Swapping side chains on a nanobody against a Bifidobacterium DNA-deoxyinosine glycosylase

Target sequence, possibly a single domain of the glycosylase: MDSHVEHHVKHVEHGFGPVWDGTSRVLVMGSMPSPKSREESFYYMHPRNRFWPVMEAVFADPADPTDIAGDTPQSRRGFALRHHVALWDVIASCDIMGASDASIRNAVPNDPTPILAAAPIARIVTTGAKAAQLYRRLIAPALAANGIDVPMTPLPSTSPANASMSLDRLIAVYREAFIPYLP

Starting nanobody: QVQLQESGGGLVQPGGSLRLSCAASGDTSSIFAMGWYRQAPGHQRELVAVKNNRGYTYYTESVKGRFTISRDNARKMVYLQMNSLKPEDTAVYYCNAVGIPGTSPGSPPYPYWGQGTQVTVSS

The predicted pose of the binder on its target:
Amino acid sequence: MDSHVEHHVKHVEHGFGPVWDGTSRVLVMGSMPSPKSREESFYYMHPRNRFWPVMEAVFADPADPTDIAGDTPQSRRGFALRHHVALWDVIASCDIMGASDASIRNAVPNDPTPILAAAPIARIVTTGAKAAQLYRRLIAPALAANGIDVPMTPLPSTSPANASMSLDRLIAVYREAFIPYLP
Amino acid sequence: QVQLQESGGGLVQPGGSLRLSCAASGDTSSIFAMGWYRQAPGHQRELVAVKNNRGYTYYTESVKGRFTISRDNARKMVYLQMNSLKPEDTAVYYCNAVGIPGTSPGSPPYPYWGQGTQVTVSS
Repeated sequence: MDSHVEHHVKHVEHGFGPVWDGTSRVLVMGSMPSPKSREESFYYMHPRNRFWPVMEAVFADPADPTDIAGDTPQSRRGFALRHHVALWDVIASCDIMGASDASIRNAVPNDPTPILAAAPIARIVTTGAKAAQLYRRLIAPALAANGIDVPMTPLPSTSPANASMSLDRLIAVYREAFIPYLP
Repeated sequence: QVQLQESGGGLVQPGGSLRLSCAASGDTSSIFAMGWYRQAPGHQRELVAVKNNRGYTYYTESVKGRFTISRDNARKMVYLQMNSLKPEDTAVYYCNAVGIPGTSPGSPPYPYWGQGTQVTVSS
């Protein structure tokens, strides 16, 4: 009798690093990059994801027509850094069956400690309920044990799958969370 | 408006010690954190140790227990005491300072970097 289990488990890695620099004031953490984002090696790259439209609405200087997030990893990286927003995810690697977030096992979290020590991060925000759950389980205890008390604010998912949230509603919620860090 | 000057690098045998110094001058009132990065040939610059103005100190895993970062506020100095040095610690070490964005209009933005000081650990 073979001891192999019936289910198919794949090991998945984040595959790309955080976006940040020494001027970053807010760290945005999702759970794990979507397949499209991993394919493109950058954050929130699914064409229908509302993250970048929301960020433009919140952060872009209306007096500067060149201050846009655009469609490419390079332009989006520049937009985030220019506005002092760092980007990462909670999970560095995990085992998963299919595409089910509920099947995530053996999750290895990313360690934001170097960023939190080296940049003036005032707040972490999570994007989506899964990211908030994982953050509270995998990251928050380790930060507390190290005496790090940077607060986390959970924000709704910008995924098109979050059909209950209109673009205008997302902008309002995200603006409220970011208003203390605006110029 | 912040200048950083490193000193204290050199050649040392494995197991030896060095103390790096970094003097900060200029408008230092907006500094949030000071620390040390290193870059070995063929590698990207990596964070080694940092101490921020909230009292938090971080060390990269490979140097924990061997390196100690400290500050002398009266002299505007930050130090890296490096004990039990290994050949893999060989690198150029850079002092770094970061501050809160928008603190000083018209000044170049953070971060600021020193010129670097060579540390060579050879058997």

The site combines a largely nonpolar helical stretch of the target (Thr113, Pro114, Leu116, Ala117, Ala118) with nearby loops, including Trp20 to Arg25, His84, Ala119, Pro120 and Ile148. At the start, the nanobody's CDR1 puts Phe32 against Ala119 and Pro120. In CDR2, Val50 covers Ala117 and Ala118, Tyr56 lies across Thr113, Ala117 and Ile148, and Tyr58 meets Pro114. In CDR3, Val98 sits against Gly22, and Pro101 against Thr23 and His84. Numbering runs sequentially along each chain, without an antibody scheme.

All structures here are modeled, and every statement about binding is a prediction from the modeled interface, not a measurement. Each variant is built on and compared with the current lead, initially the starting nanobody.

Variant 1 combines F32L, Y56F and V98K, and predicted affinity is much lower. The model cannot place it reliably on the target. The swaps remove the ring next to the target's Pro120, take the hydroxyl off the ring next to Ala117, and put a charge beside Gly22. Any of these could be responsible.

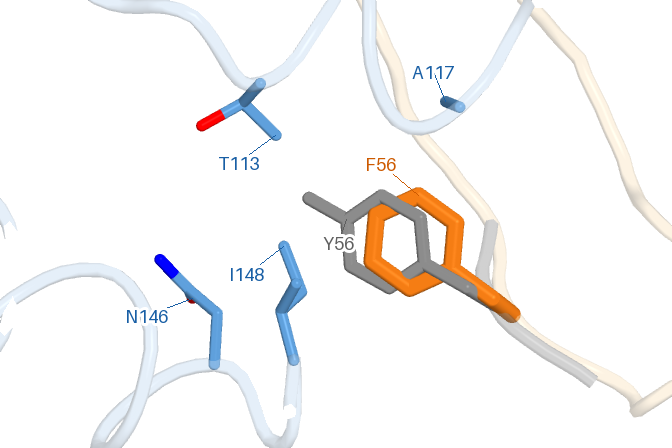
Y56F overlaid on the earlier pose near Thr113, Ala117 and Ile148, with the old side chain gray, the new one orange and target residues blue. In every panel, a dashed line is a polar contact in that particular model; the text follows the consensus of the predictions, so the two can differ.

Variant 2, F32Y alone, is less likely to bind, by the model. Tyr32 reaches the same target residues as Phe32, Ala119 and Pro120, and the nanobody's Tyr56 even adds a contact with Asn146. The contacts show no obvious loss, but a hydroxyl may be a poor fit beside nonpolar alanine and proline side chains.

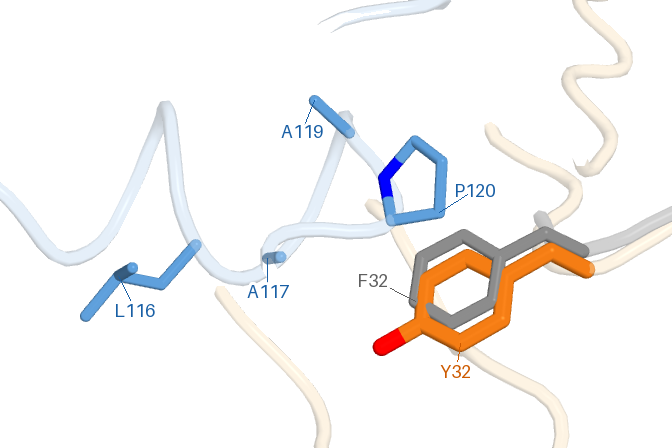
F32Y beside the target's Ala119 and Pro120.

Variant 3 carries F32W, N52A and P101M, which together are predicted to destabilize the complex severely. Before the swaps, CDR2's Asn52 grazes the target's Leu116 and Ala117, while Phe32 and Pro101 make firmer contacts. Afterwards there is no trustworthy pose. A bulkier ring, a lost amide and a looser CDR3 backbone are all possible causes.

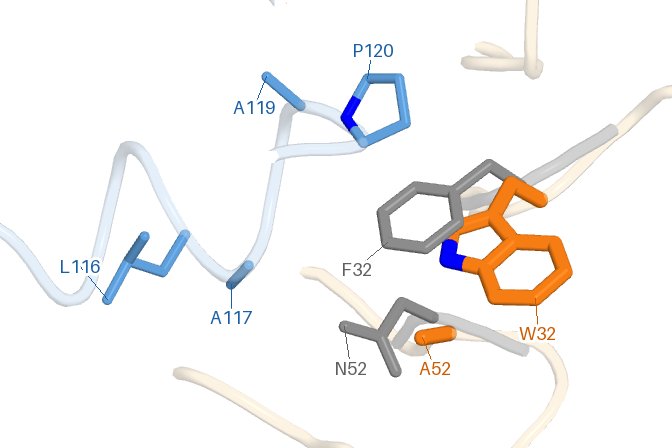
F32W and N52A overlaid on the earlier pose, near the target's Leu116, Ala117, Ala119 and Pro120.

For variant 4, F32H, the predicted effect is negative. Histidine keeps a flat ring but is smaller and more polar, which probably suits the target's Ala119 and Pro120 less well. The placement is too uncertain to say what it touches.

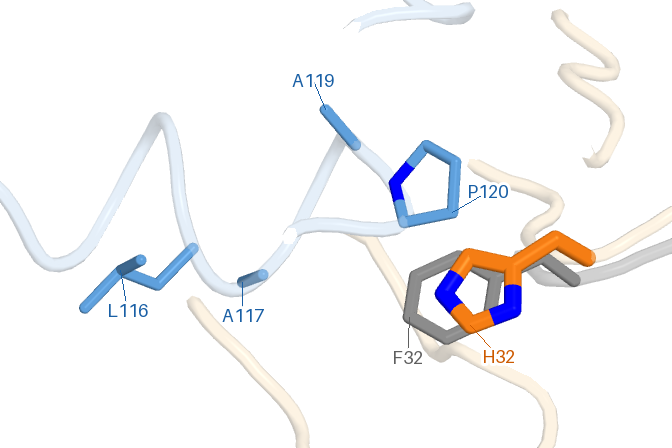
F32H with the target's Leu116, Ala117, Ala119 and Pro120.

Variant 5 is F32V, and predicted affinity falls a long way. Again no dependable pose emerges. Valine is nonpolar but short and branched, so it may fail to span the target's Ala119 and Pro120. Taken with tyrosine and histidine, this suggests that the position needs both reach and a nonpolar surface.

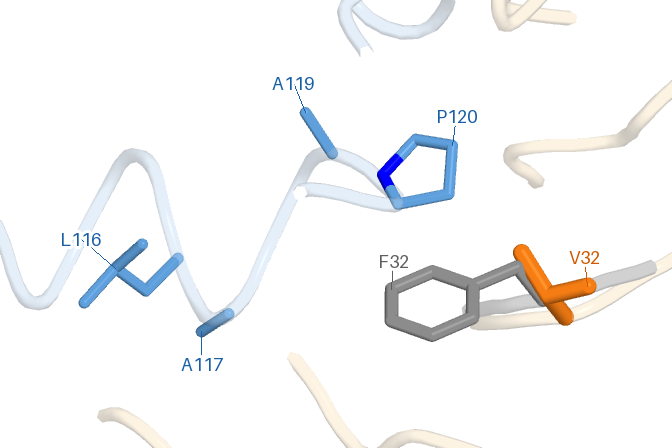
F32V overlaid on the earlier pose beside the target's Ala119 and Pro120.

Variant 6, Y110G in CDR3, is far more likely to bind, by the model, and becomes the current lead. Both tyrosine and glycine only brush the target's Thr23, so the visible changes are elsewhere. The nanobody's Ile100 gains contact with Arg25, and its Pro101 with Pro183. Its Arg54 also comes close to Arg25, a normally unfavorable pairing of positive charges. My inference is that glycine lets this version of the loop settle differently against the target.

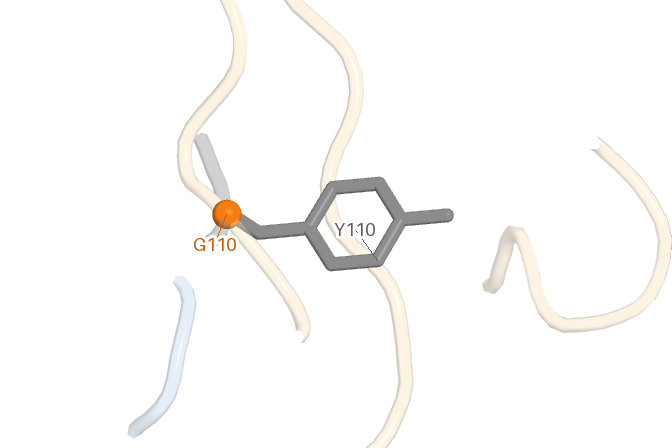
Y110G, with no target residue near enough to be drawn.

Variant 7 changes CDR2 with V50D, Y56H and Y58I, and the predicted effect is strongly negative. The old residues cover the target helix from Thr113 to Ala118, with Tyr56 extending to Asn146 and Ile148. The new set has no reliable placement. An aspartate facing two alanines could be costly to bury, but both tyrosines go at the same time, so the blame cannot be assigned.

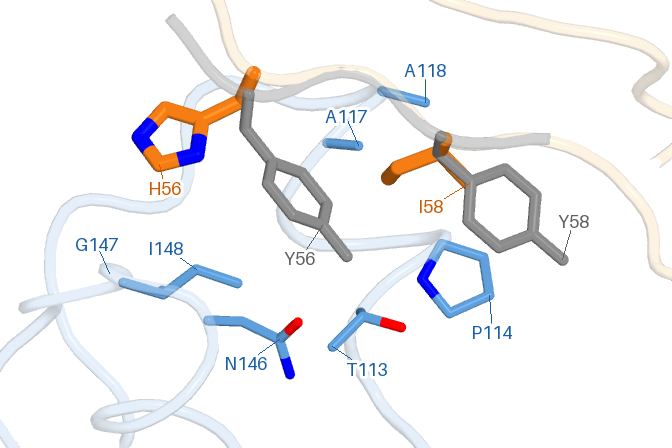
Y56H and Y58I overlaid on the earlier pose, near the target's Thr113, Pro114, Ala117 and Ile148.

With F32L, Y58R and I100V, variant 8 has much lower predicted affinity. The nanobody docks in a different way. Leu32 sits against the target's Trp20 and Asp21 instead of Ala119 and Pro120. Arg58 leaves Pro114 to contact Ala117 and hydrogen bond to the Leu116 backbone. Val100 only skims Pro18 and Trp20, where Ile100 rested on Arg25 and Pro120. The new hydrogen bond apparently does not make up for the lost arrangement.

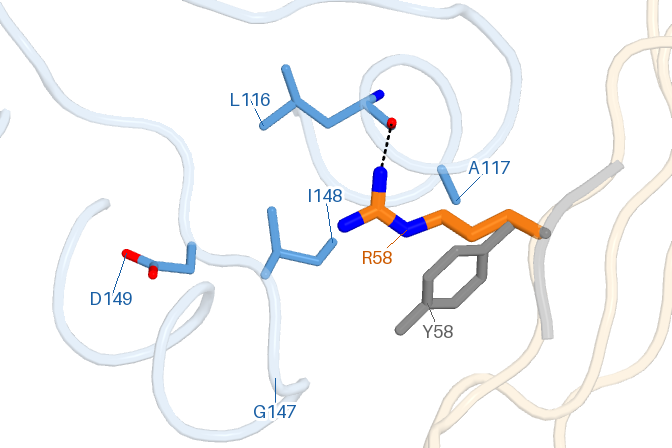
Y58R near the target's Leu116 and Ala117, with the earlier binder overlaid on the new pose.

Variant 9, G106S, leaves predicted affinity essentially unchanged and is not kept. Neither glycine nor serine at this CDR3 position holds a consistent contact with the target, which fits the flat result.

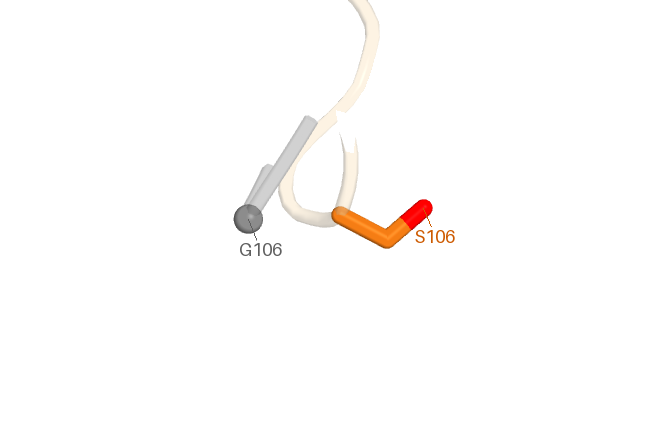
G106S, with no target residue within drawing range.

Variant 10 brings together F32Y, Y58H and P109E, and is much less likely to bind, by the model. In the current lead these positions meet the target's Ala119 and Pro120, Pro114, and Thr23, respectively. The variant's pose is uncertain. F32Y is already unfavorable alone in the starting design, and the other swaps may add to that by shrinking a ring and replacing a rigid proline with a flexible, charged residue.

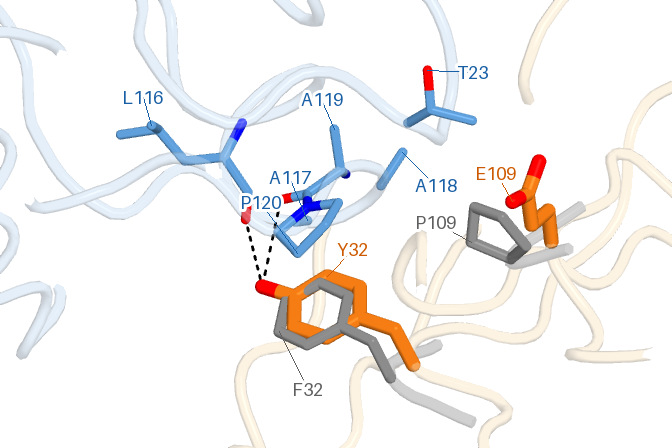
F32Y and P109E with the target's Thr23, Ala119 and Pro120.

Variant 11 is I100G, which is predicted to destabilize the complex. Ile100 lies against the target's Arg25 and Pro120, and glycine hardly reaches either. The neighboring Pro101 also loses Thr23 and Arg25, while Arg54 moves away from Arg25. The isoleucine probably both supplies nonpolar surface and helps seat this stretch of CDR3.

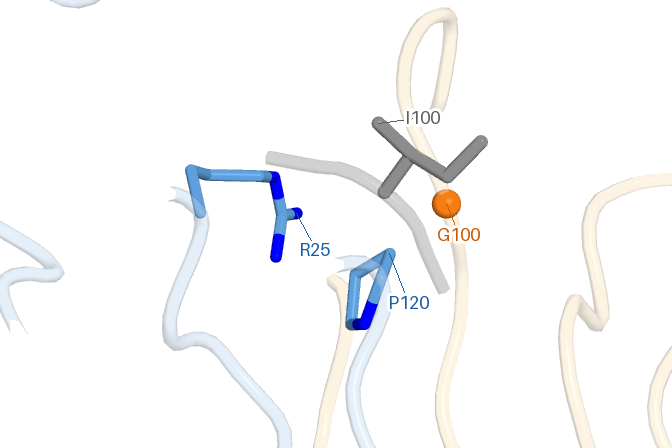
I100G beside the target's Arg25 and Pro120.

In variant 12, G102L, predicted affinity goes down. Gly102 lightly touches the target's Pro183, whereas leucine finds no lasting partner, and the nanobody's Pro101 loses Pro183 too. The loop may need glycine's small size or backbone freedom here.

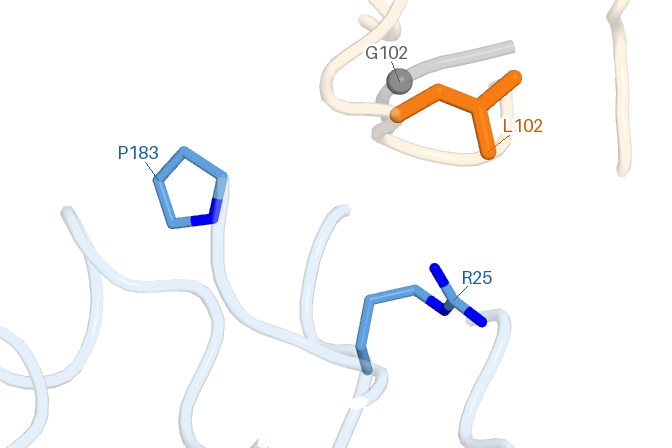
G102L near the target's Arg25 and Pro183.

Variant 13 has N52V, Y56R and G99L, and the predicted effect is a large negative one. In the current lead, Asn52 hydrogen bonds to the target's Ala117 backbone, which a valine side chain cannot do. Arginine replaces the ring lying over Ala117 and Ile148, and leucine adds bulk where Gly99 just meets Gly22 and Pro120. With no credible pose, these possible costs cannot be separated.

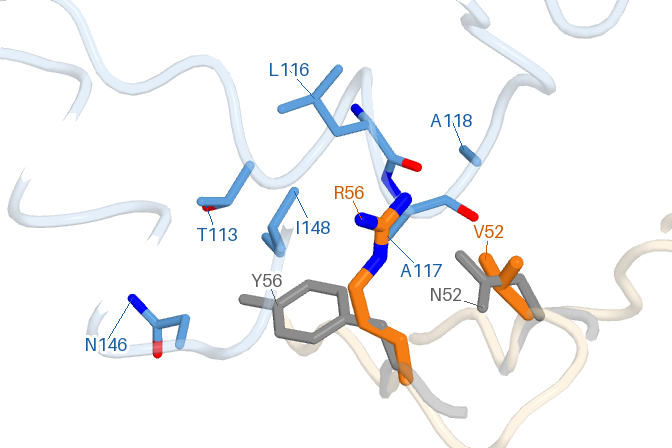
Y56R and N52V overlaid on the earlier pose, near the target's Thr113, Leu116, Ala117 and Ile148.

Variant 14, P111Q in CDR3, is predicted to stabilize the complex and takes over as the current lead, with Y110G retained. Proline only grazes the target's Thr23. Glutamine rests against Gly22 and Thr23 and hydrogen bonds to the Gly22 backbone, a plausible source of the gain, since an amide suits exposed loop backbone. Meanwhile the nanobody's Val98 and Pro101 gain Pro120, and Pro108 gains His84. Ile100 loses Arg25, and Arg54 gives up both a hydrogen bond to the Ile121 backbone and its closeness to Arg25.

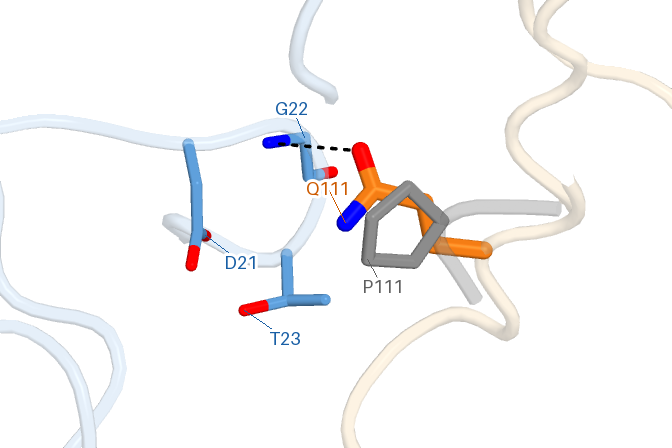
P111Q beside the target's Asp21, Gly22 and Thr23.

Variant 15 is V50A, and predicted affinity is sharply lower. Alanine still contacts the target's Ala117 and Ala118, and the framework residue Leu47 now reaches Ala118 as well. The smaller side chain might fit less snugly in this particular design, but the contacts do not explain so large a drop.

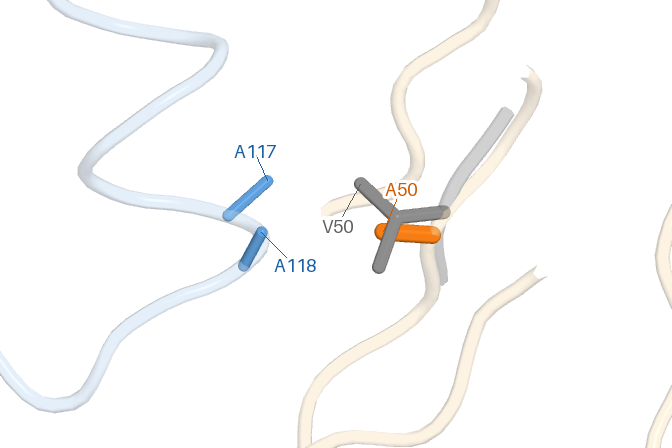
V50A facing the target's Ala117 and Ala118.

Variant 16 combines R54E, G106S and Q111I, and is far less likely to bind, by the model. The nanobody shifts to another pose. Ile111, whose side chain cannot hydrogen bond, ends up at the target's Pro114 and Ile115 instead of Gly22 and Thr23. Position 54 loses its light touch on Asp149, and position 106 its light touch on Pro180 to Pro183. Losing the glutamine and reversing a charge near an aspartate are both reasonable suspects.

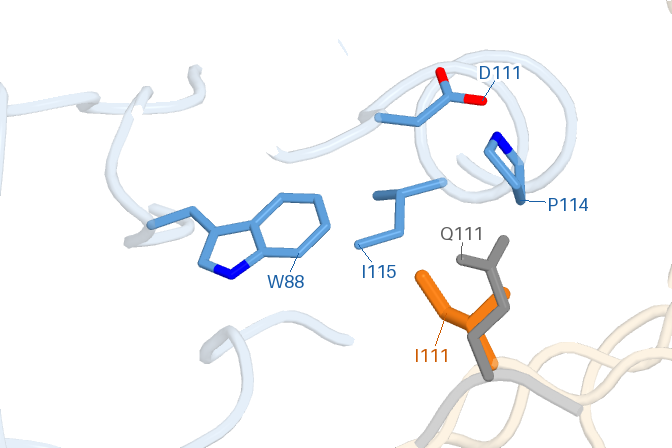
Q111I near the target's Pro114 and Ile115, with the earlier binder overlaid on the new pose.

Variant 17 tries G106S alone on the current lead, and the predicted effect is neutral. Gly106 skims the target's Pro180, Tyr181, Leu182 and Pro183, while serine makes a firmer contact with just Pro183. The exchange seems to be even, and the swap is not kept.

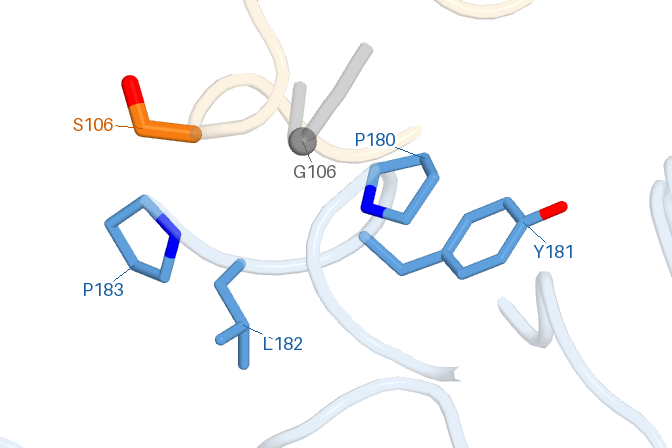
G106S beside the target's Pro180, Tyr181, Leu182 and Pro183.

Variant 18 combines V50A, G106S and G110Y, and predicted affinity is higher, making it the current lead. Ala50 keeps the target's Ala117 and Ala118, Ser106 brushes Pro180, Leu182 and Pro183, and the restored Tyr110 lightly touches Gly22 and Thr23, where glycine had no stable contact. Elsewhere, Leu47 gains Ala118, Ile100 regains Arg25, and Asn52 moves its hydrogen bond from the Ala117 backbone to that of Leu116. Val98 loses Pro120, and Pro101 loses Arg25.

The single swaps would not suggest this outcome: V50A is strongly unfavorable, G106S is neutral, and removing Tyr110 helps greatly while position 111 is proline. The effects seem to depend on one another, and no one swap can be credited.

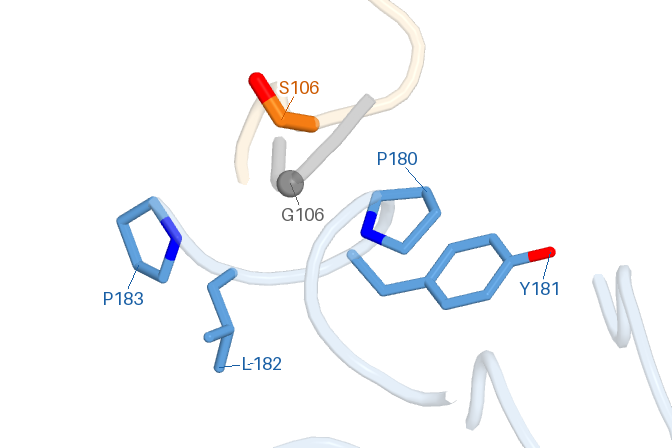
G106S in the triple variant, with the target's Pro180, Tyr181, Leu182 and Pro183.

Variant 18 is the best design overall, with much higher predicted affinity than the start and a confidently modeled interface. Since position 110 is back to tyrosine, its net swaps are V50A, G106S and P111Q.

Final nanobody: QVQLQESGGGLVQPGGSLRLSCAASGDTSSIFAMGWYRQAPGHQRELVAAKNNRGYTYYTESVKGRFTISRDNARKMVYLQMNSLKPEDTAVYYCNAVGIPGTSPSSPPYQYWGQGTQVTVSS

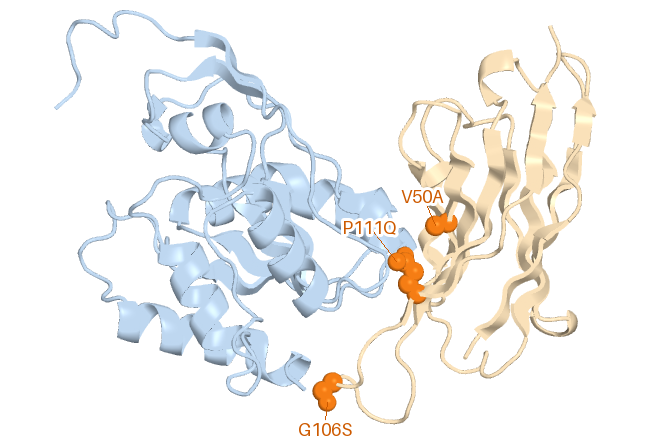
The whole final complex, with the target pale blue, the nanobody pale orange and the side chains that differ from the start as orange spheres.

For this target, the predictions favor nonpolar coverage of the helix and the turn after it. On the binder, that means Phe32 against Ala119 and Pro120, Ala33 and a small nonpolar residue at 50 around Ala118, and Leu47 against Trp20, Pro114 and Ala118. Tyr56 covers Ala117 and Ile148, Tyr58 covers Pro114, and Asn52 hydrogen bonds to the helix backbone. Phenylalanine at 32 beats every replacement tried alone. The case for 52, 56 and 58 is weaker, because they change only in combinations.

On the target's loops, the predictions favor a nonpolar side chain like Ile100 against Arg25 and Pro120, and a hydrogen-bonding one like Gln111 at the Gly22 backbone. In the final model, Val98 also meets Gly22, the Pro105 backbone hydrogen bonds to Arg25, and Pro109 rests on Thr23, Arg25 and His84. Position 106 accepts glycine or serine.

The modeled results argue against a shorter or more polar residue at 32, stripping the side chain from 100, or putting leucine in place of Gly102. Every variant that introduces a charged residue has much lower predicted affinity, though each carries other swaps too. Valine versus alanine at 50 and tyrosine versus glycine at 110 are best judged together with the rest of the design, since the predicted preference appears to shift with context.